# A helical minibinder against a CHCH domain-containing protein

The starting design is a 92-residue minibinder that lays its first and fourth helices against a largely helical target, a CHCH domain-containing protein from Hexapoda.

Target sequence: MSAVEQDPVELMLKKTGCIELHYKVQECIAETGDWRMCQDKVKEFKACMQNYVDQQTKKYANVK

Starting design: NLIKKALVRKFAERAKDVFDVFKIPSDDSNVTRMANELVKVMLSDDSMKEKKRKVRKIIRKYENASKDPFLQVTLMFARAFIAYVEKLEAMN

Computed backbone of the complex, before any changes:
Amino acid sequence: MSAVEQDPVELMLKKTGCIELHYKVQECIAETGDWRMCQDKVKEFKACMQNYVDQQTKKYANVK
Amino acid sequence: NLIKKALVRKFAERAKDVFDVFKIPSDDSNVTRMANELVKVMLSDDSMKEKKRKVRKIIRKYENASKDPFLQVTLMFARAFIAYVEKLEAMN
């Protein structure tokens, strides 16, 4: 089956390991209408994405 | 092809949802500027070839702008967009 059938943004978020946290942020914003009510979830998602970026940076530095 | 254009638009809308979270709080102007420039190009009426060209220019503009991890994520999505468009172009 083709990767084009999947949402590539979702595929990317799955690779980071952060897709569930992204869903939680979106659900909270949809329910409250206000991202300020969702700051803890936003912080968790951002921390997850930052960790992924840090790991990718170390991985590319090792491929020299 | 209308299906390929719809897929590109969906990518853009989904990426915008992620970028909107990165802008919160909006205290890094590089992240906000790059995200806005990217979404504008991805949702434009430009051809897929022109979108790739413009996104490559945005990548060059921002790739050394800061070490902010969310700017790096935004760059990652810009590169993924180019790869996705190339995949769609190859599917004829």

On binder helix 1, F11, V18, V21 and F22 cover a mostly nonpolar surface that includes target V9, L13, F45 and M49. Helix 4 adds V73, M76 and F77, which between them meet target V9, M12, M49, Y52 and V53. All structures and binding effects described here are computed rather than measured. Each step alters the baseline, the best design up to that point, and every substitution is in the binder.

## Step 1: R14→K

R14, on helix 1, rests against target V9 and forms salt bridges with target D7 and E10. With lysine, predicted binding is about the same, and the baseline stands. K14 loses some packing against target E10 but keeps both salt bridges, suggesting that either positive side chain serves.

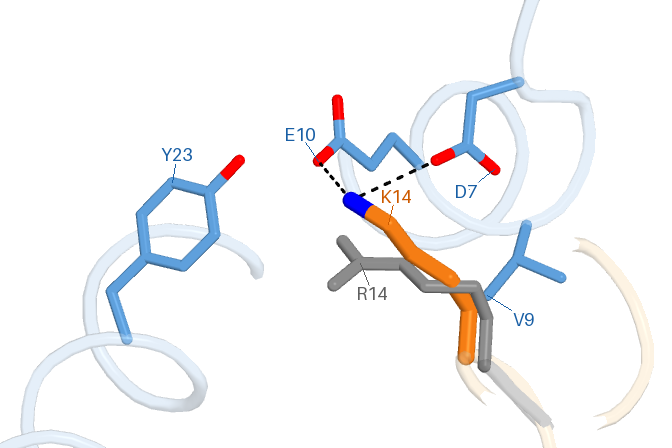
R14→K beside target D7, V9 and E10, with the old side chain gray, the new one orange and target residues blue. Throughout, dashed lines are the polar contacts of just the one model drawn; some don't hold up in repeat predictions, and the text doesn't count them.

## Step 2: M34→A

M34 lies on helix 2 and makes no lasting contact with the target. The calculation is indifferent to alanine, so methionine stays. A34 also lies outside the interface, which probably explains the result.

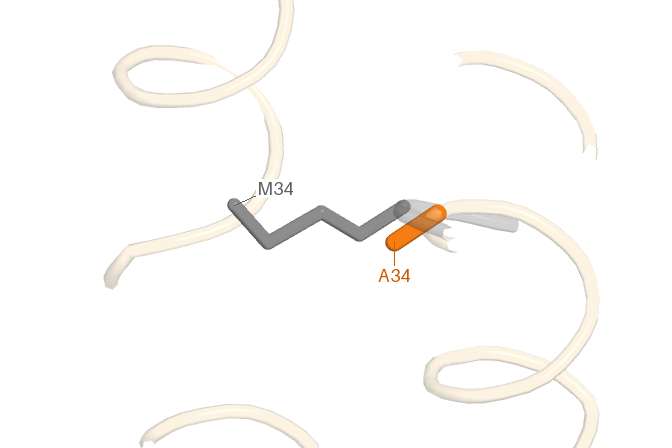
M34→A, with no target residue near enough to be drawn.

## Step 3: K10→R

K10, on helix 1, only grazes target D7. The arginine variant is a better predicted binder and becomes the baseline. R10 lies against target D7 and hydrogen-bonds to the backbone of target E5. Its longer side chain, with several hydrogen-bond donors, may reach a partner that lysine misses.

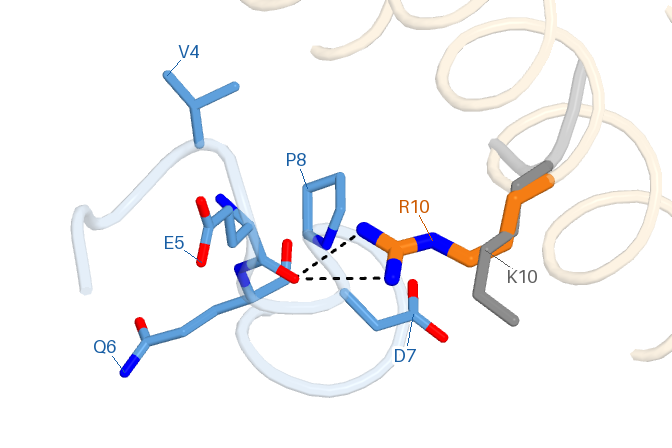
K10→R near target E5, Q6 and D7.

## Step 4: Y84→H

Y84, on helix 4, touches target V4 and P8. Histidine leaves predicted binding essentially unchanged and is not adopted. The smaller ring retains only target P8, so the contact with target V4 appears dispensable here.

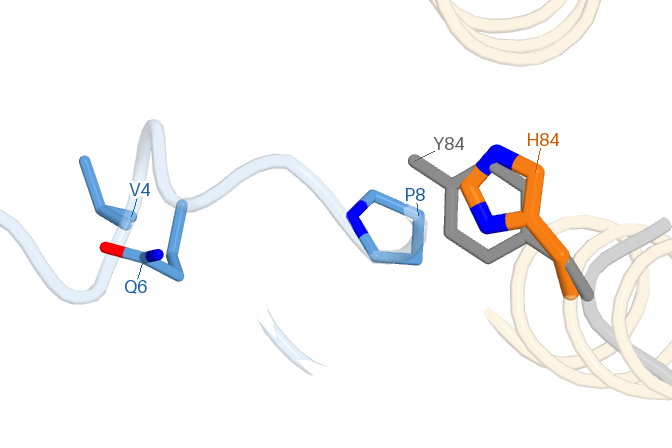
Y84→H near target V4, Q6 and P8.

## Step 5: P25→A

P25, at the end of helix 1, brushes target K46. Alanine is favored by the calculation and joins R10 in the baseline.

A25 sits against target F45, and other contacts shift. Binder V21 exchanges target V42 for H22 and Q26, binder P69 gains target M49, and binder I24 loses its backbone hydrogen bond to target K46. Replacing the rigid proline with a small, helix-friendly residue plausibly lets this segment settle more comfortably.

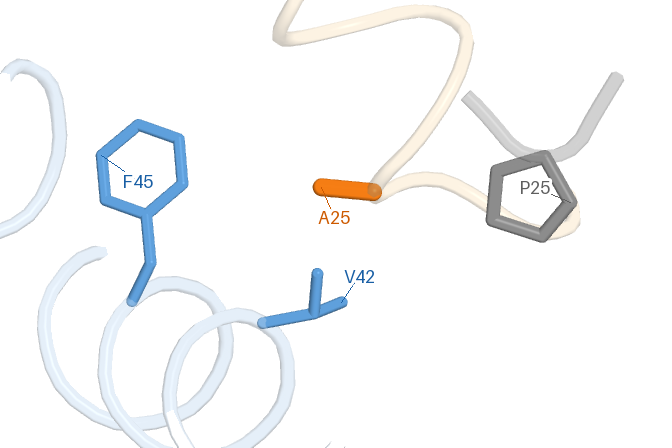
P25→A near target V42 and F45, with the old binder superimposed on the new pose.

## Step 6: A25→L

Leucine replaces A25, whose one partner is target F45. The variant is predicted to bind worse, and alanine stays. L25 reaches target W35, V42 and F45 and makes a backbone hydrogen bond to target K46, but binder V21 loses target V25 and F45. The added bulk seems to win its contacts at a neighbor's expense.

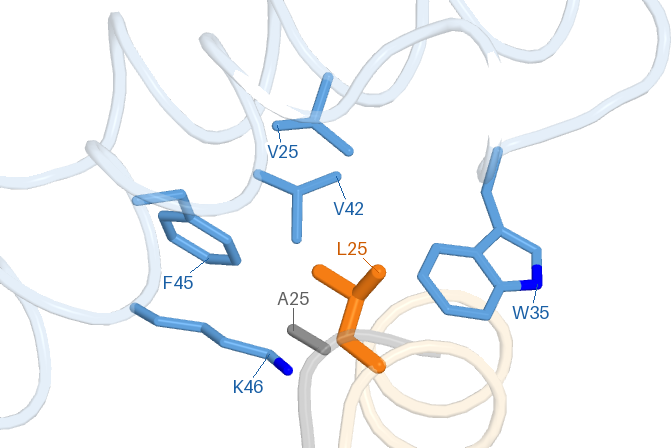
A25→L among target W35, V42, F45 and K46.

## Step 7: F22→L

F22, on helix 1, spans target L13, F45 and M49. Predicted binding is weaker with leucine, so F22 is retained. L22 touches only target F45, and binder P69 also loses target M49. Although hydrophobic, leucine probably lacks the breadth to cover this patch.

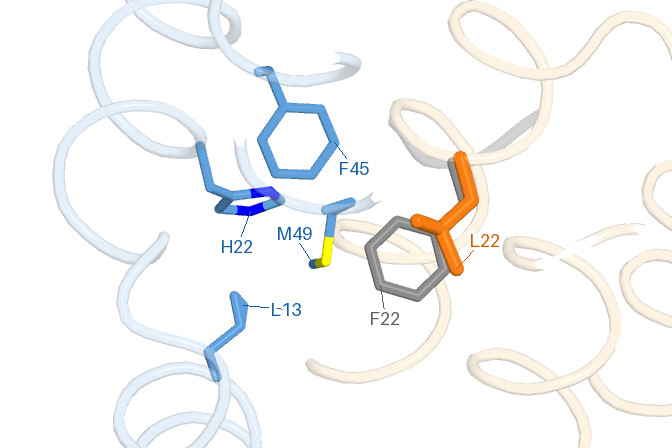
F22→L facing target L13, F45 and M49.

## Step 8: A25→E

Glutamate puts a charge where A25 meets target F45. This variant underperforms in silico and is set aside.

E25 leaves target F45 for V42 and K43, with a backbone hydrogen bond to target K46. Binder V21 and I24 both gain target V42, while V21 loses target Q26. Together with the leucine result, this suggests that longer side chains fit poorly here, whether charged or nonpolar.

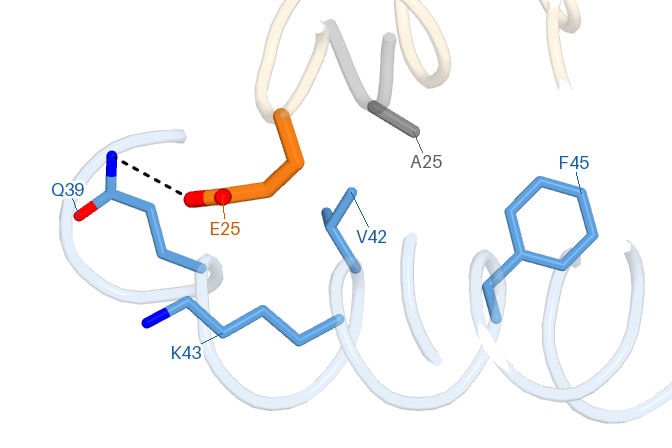
A25→E near target V42, K43 and F45.

## Step 9: V21→I, A80→G and Y84→F

V21, on helix 1, contacts target H22, V25, Q26 and F45. On helix 4, A80 meets target M12 and Y84 meets target P8. With all three substituted, predicted binding is stronger, and the set enters the baseline.

I21 and F84 keep their predecessors' partners. G80 only skims target M12, which binder F11 now reaches. Removing a methyl group may allow repacking around that methionine, but this step cannot assign credit to any one substitution.

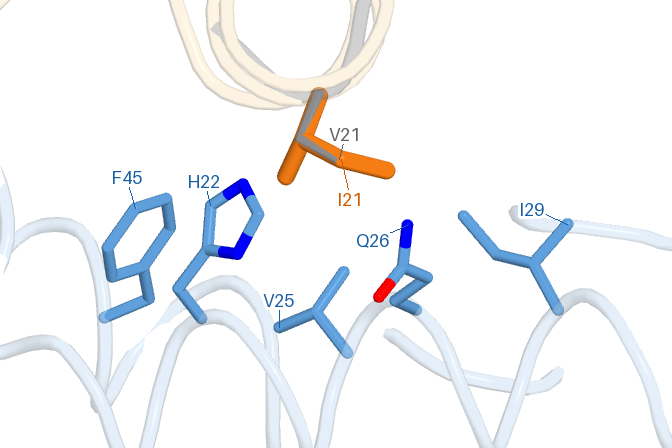
V21→I among target H22, V25, Q26 and F45.

## Step 10: M91→Q

M91, in the binder's terminal loop, leans on target V4. Glutamine makes no appreciable difference in silico, and the baseline is kept. Q91 has no stable target partner, implying that this peripheral contact contributes little.

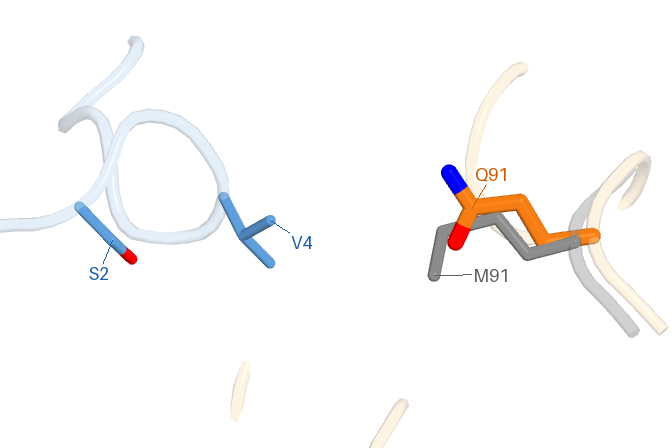
M91→Q near target S2 and V4.

## Step 11: I21→V

I21, which touches target H22, V25, Q26 and F45, reverts to valine while G80 and F84 remain. The variant is predicted to bind about equally well, and I21 stays. Valine keeps the same partners. The gain in step 9 therefore probably comes from G80, F84 or the two together.

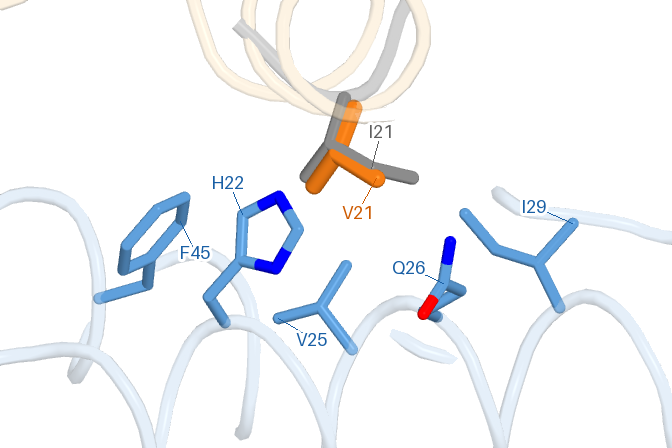
I21→V among target H22, V25, Q26 and F45.

## Step 12: M91→L

Leucine offers a branched, nonpolar replacement for M91 beside target V4. The calculation has no clear preference, so methionine remains. Like glutamine, L91 makes no persistent target contact, again suggesting that the tail matters little.

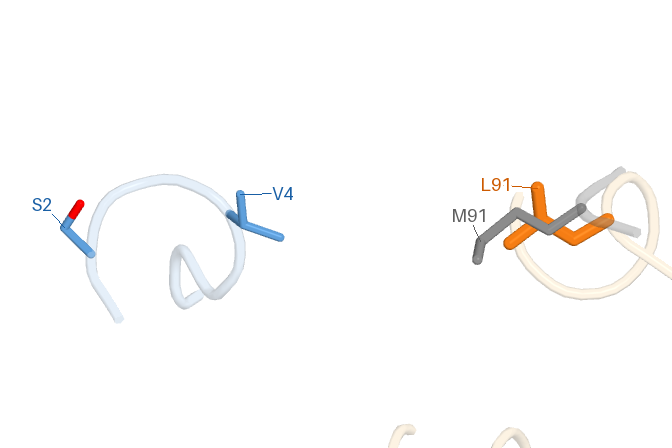
M91→L near target S2 and V4.

## Step 13: F77→Y

F77, on helix 4, lies against target V9, M12 and L13. The tyrosine variant is a comparable predicted binder and is not carried forward.

Y77 still packs against target V9 and M12 and hydrogen-bonds to the backbone of target V9 and L13, while binder V18 loses target L13. The new bonds may merely offset lost packing and the cost of removing water from the hydroxyl.

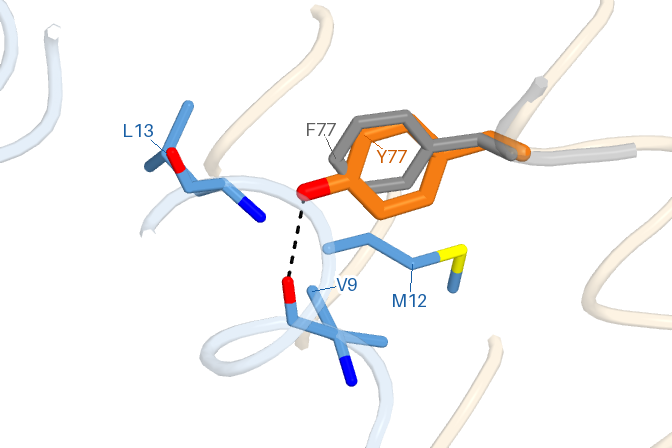
F77→Y against target V9, M12 and L13.

## Step 14: R10→W, F22→L and M76→A

In this baseline, R10 only grazes target D7, and F22 spans target L13, F45 and M49. M76, on helix 4, touches target M12 and Y52. The combination is a far poorer predicted binder and is discarded.

W10 spreads over target V4, D7 and P8, but L22 keeps only target F45, and A76 scarcely reaches target M12. Binder F11, P69 and V73 lose target M12, M49 and Y52, respectively. Thinner hydrophobic packing on both helices is the likely cause. F22→L alone costs less in step 7, so one or both of its companions probably add to the loss.

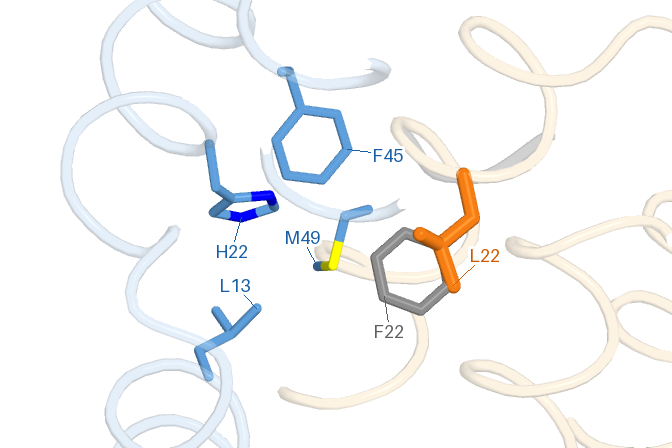
F22→L, one of the step's substitutions, facing target L13, F45 and M49.

## Step 15: I21→T

Threonine introduces a hydroxyl where I21 meets target H22, V25, Q26 and F45. Predicted binding holds roughly level, leaving the baseline as it is. T21 hydrogen-bonds to target Q26 and keeps the other partners. This partly polar site seems to accept the β-branched shape common to threonine, valine and isoleucine.

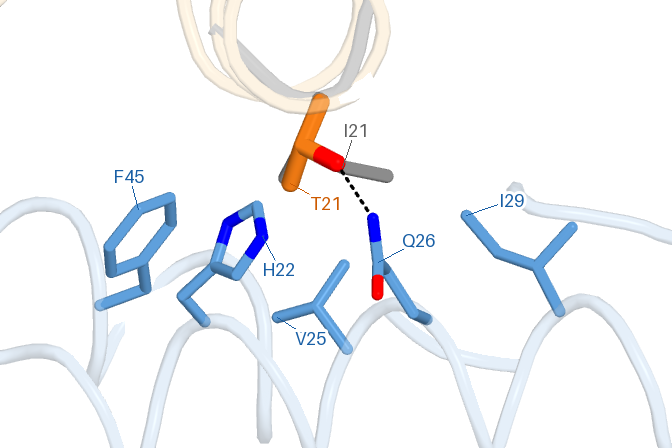
I21→T among target H22, V25, Q26 and F45.

## Step 16: F22→Y, Q72→G and F77→Q

F22 covers target L13, F45 and M49. On helix 4, Q72 touches target V53, and F77 meets target V9, M12 and L13. The triple substitution is strongly disfavored by the calculation and is not adopted.

Y22 and Q77 both lose target L13 while keeping their other partners, and Q77 adds a hydrogen bond to the backbone of target V9. G72 loses its hold on the target. Polar groups in a nonpolar patch and a helix-loosening glycine could each contribute, but their effects cannot be separated.

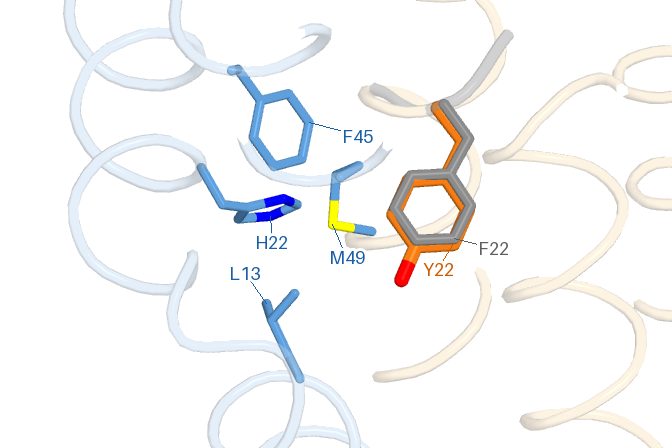
F22→Y facing target L13, F45 and M49.

## The resulting design and what the target favors

The best design is that of step 9, carrying K10→R, V21→I, P25→A, A80→G and Y84→F. It is predicted to bind far better than the start, and its interface is modelled with confidence.

Final design: NLIKKALVRRFAERAKDVFDIFKIASDDSNVTRMANELVKVMLSDDSMKEKKRKVRKIIRKYENASKDPFLQVTLMFARGFIAFVEKLEAMN

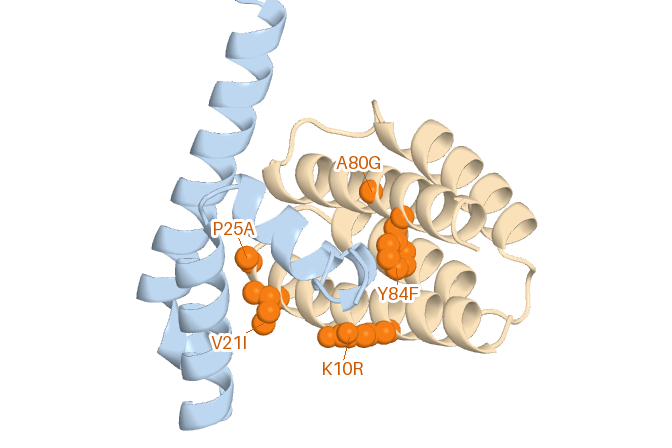
The final complex, with the target pale blue, the binder pale orange and side chains that differ from the start as orange spheres.

The predictions favor a broad hydrophobic face over target V9, M12, L13, F45, M49 and Y52, supplied by binder F11, F22, F70, V73, M76 and F77. The clearest requirement within this face is at position 22, where phenylalanine is preferred to leucine. Position 77 accepts phenylalanine or tyrosine. Nearby, position 21 takes any of the three β-branched residues, while position 25 favors the small alanine.

At the rim, the calculation prefers arginine to lysine at binder position 10, although its backbone hydrogen bond does not persist, and accepts either at 14, beside target D7. Binder D27 pairs with target K46. Positions 34 and 91 tolerate the substitutions tried, and G80 and F84 are best kept together because their contributions are unresolved.

The predictions argue against proline or long side chains at 25, and against combinations that shrink the central hydrophobic residues or make several of them polar. Extra contacts at one position are no assurance of stronger predicted binding when neighboring residues lose theirs.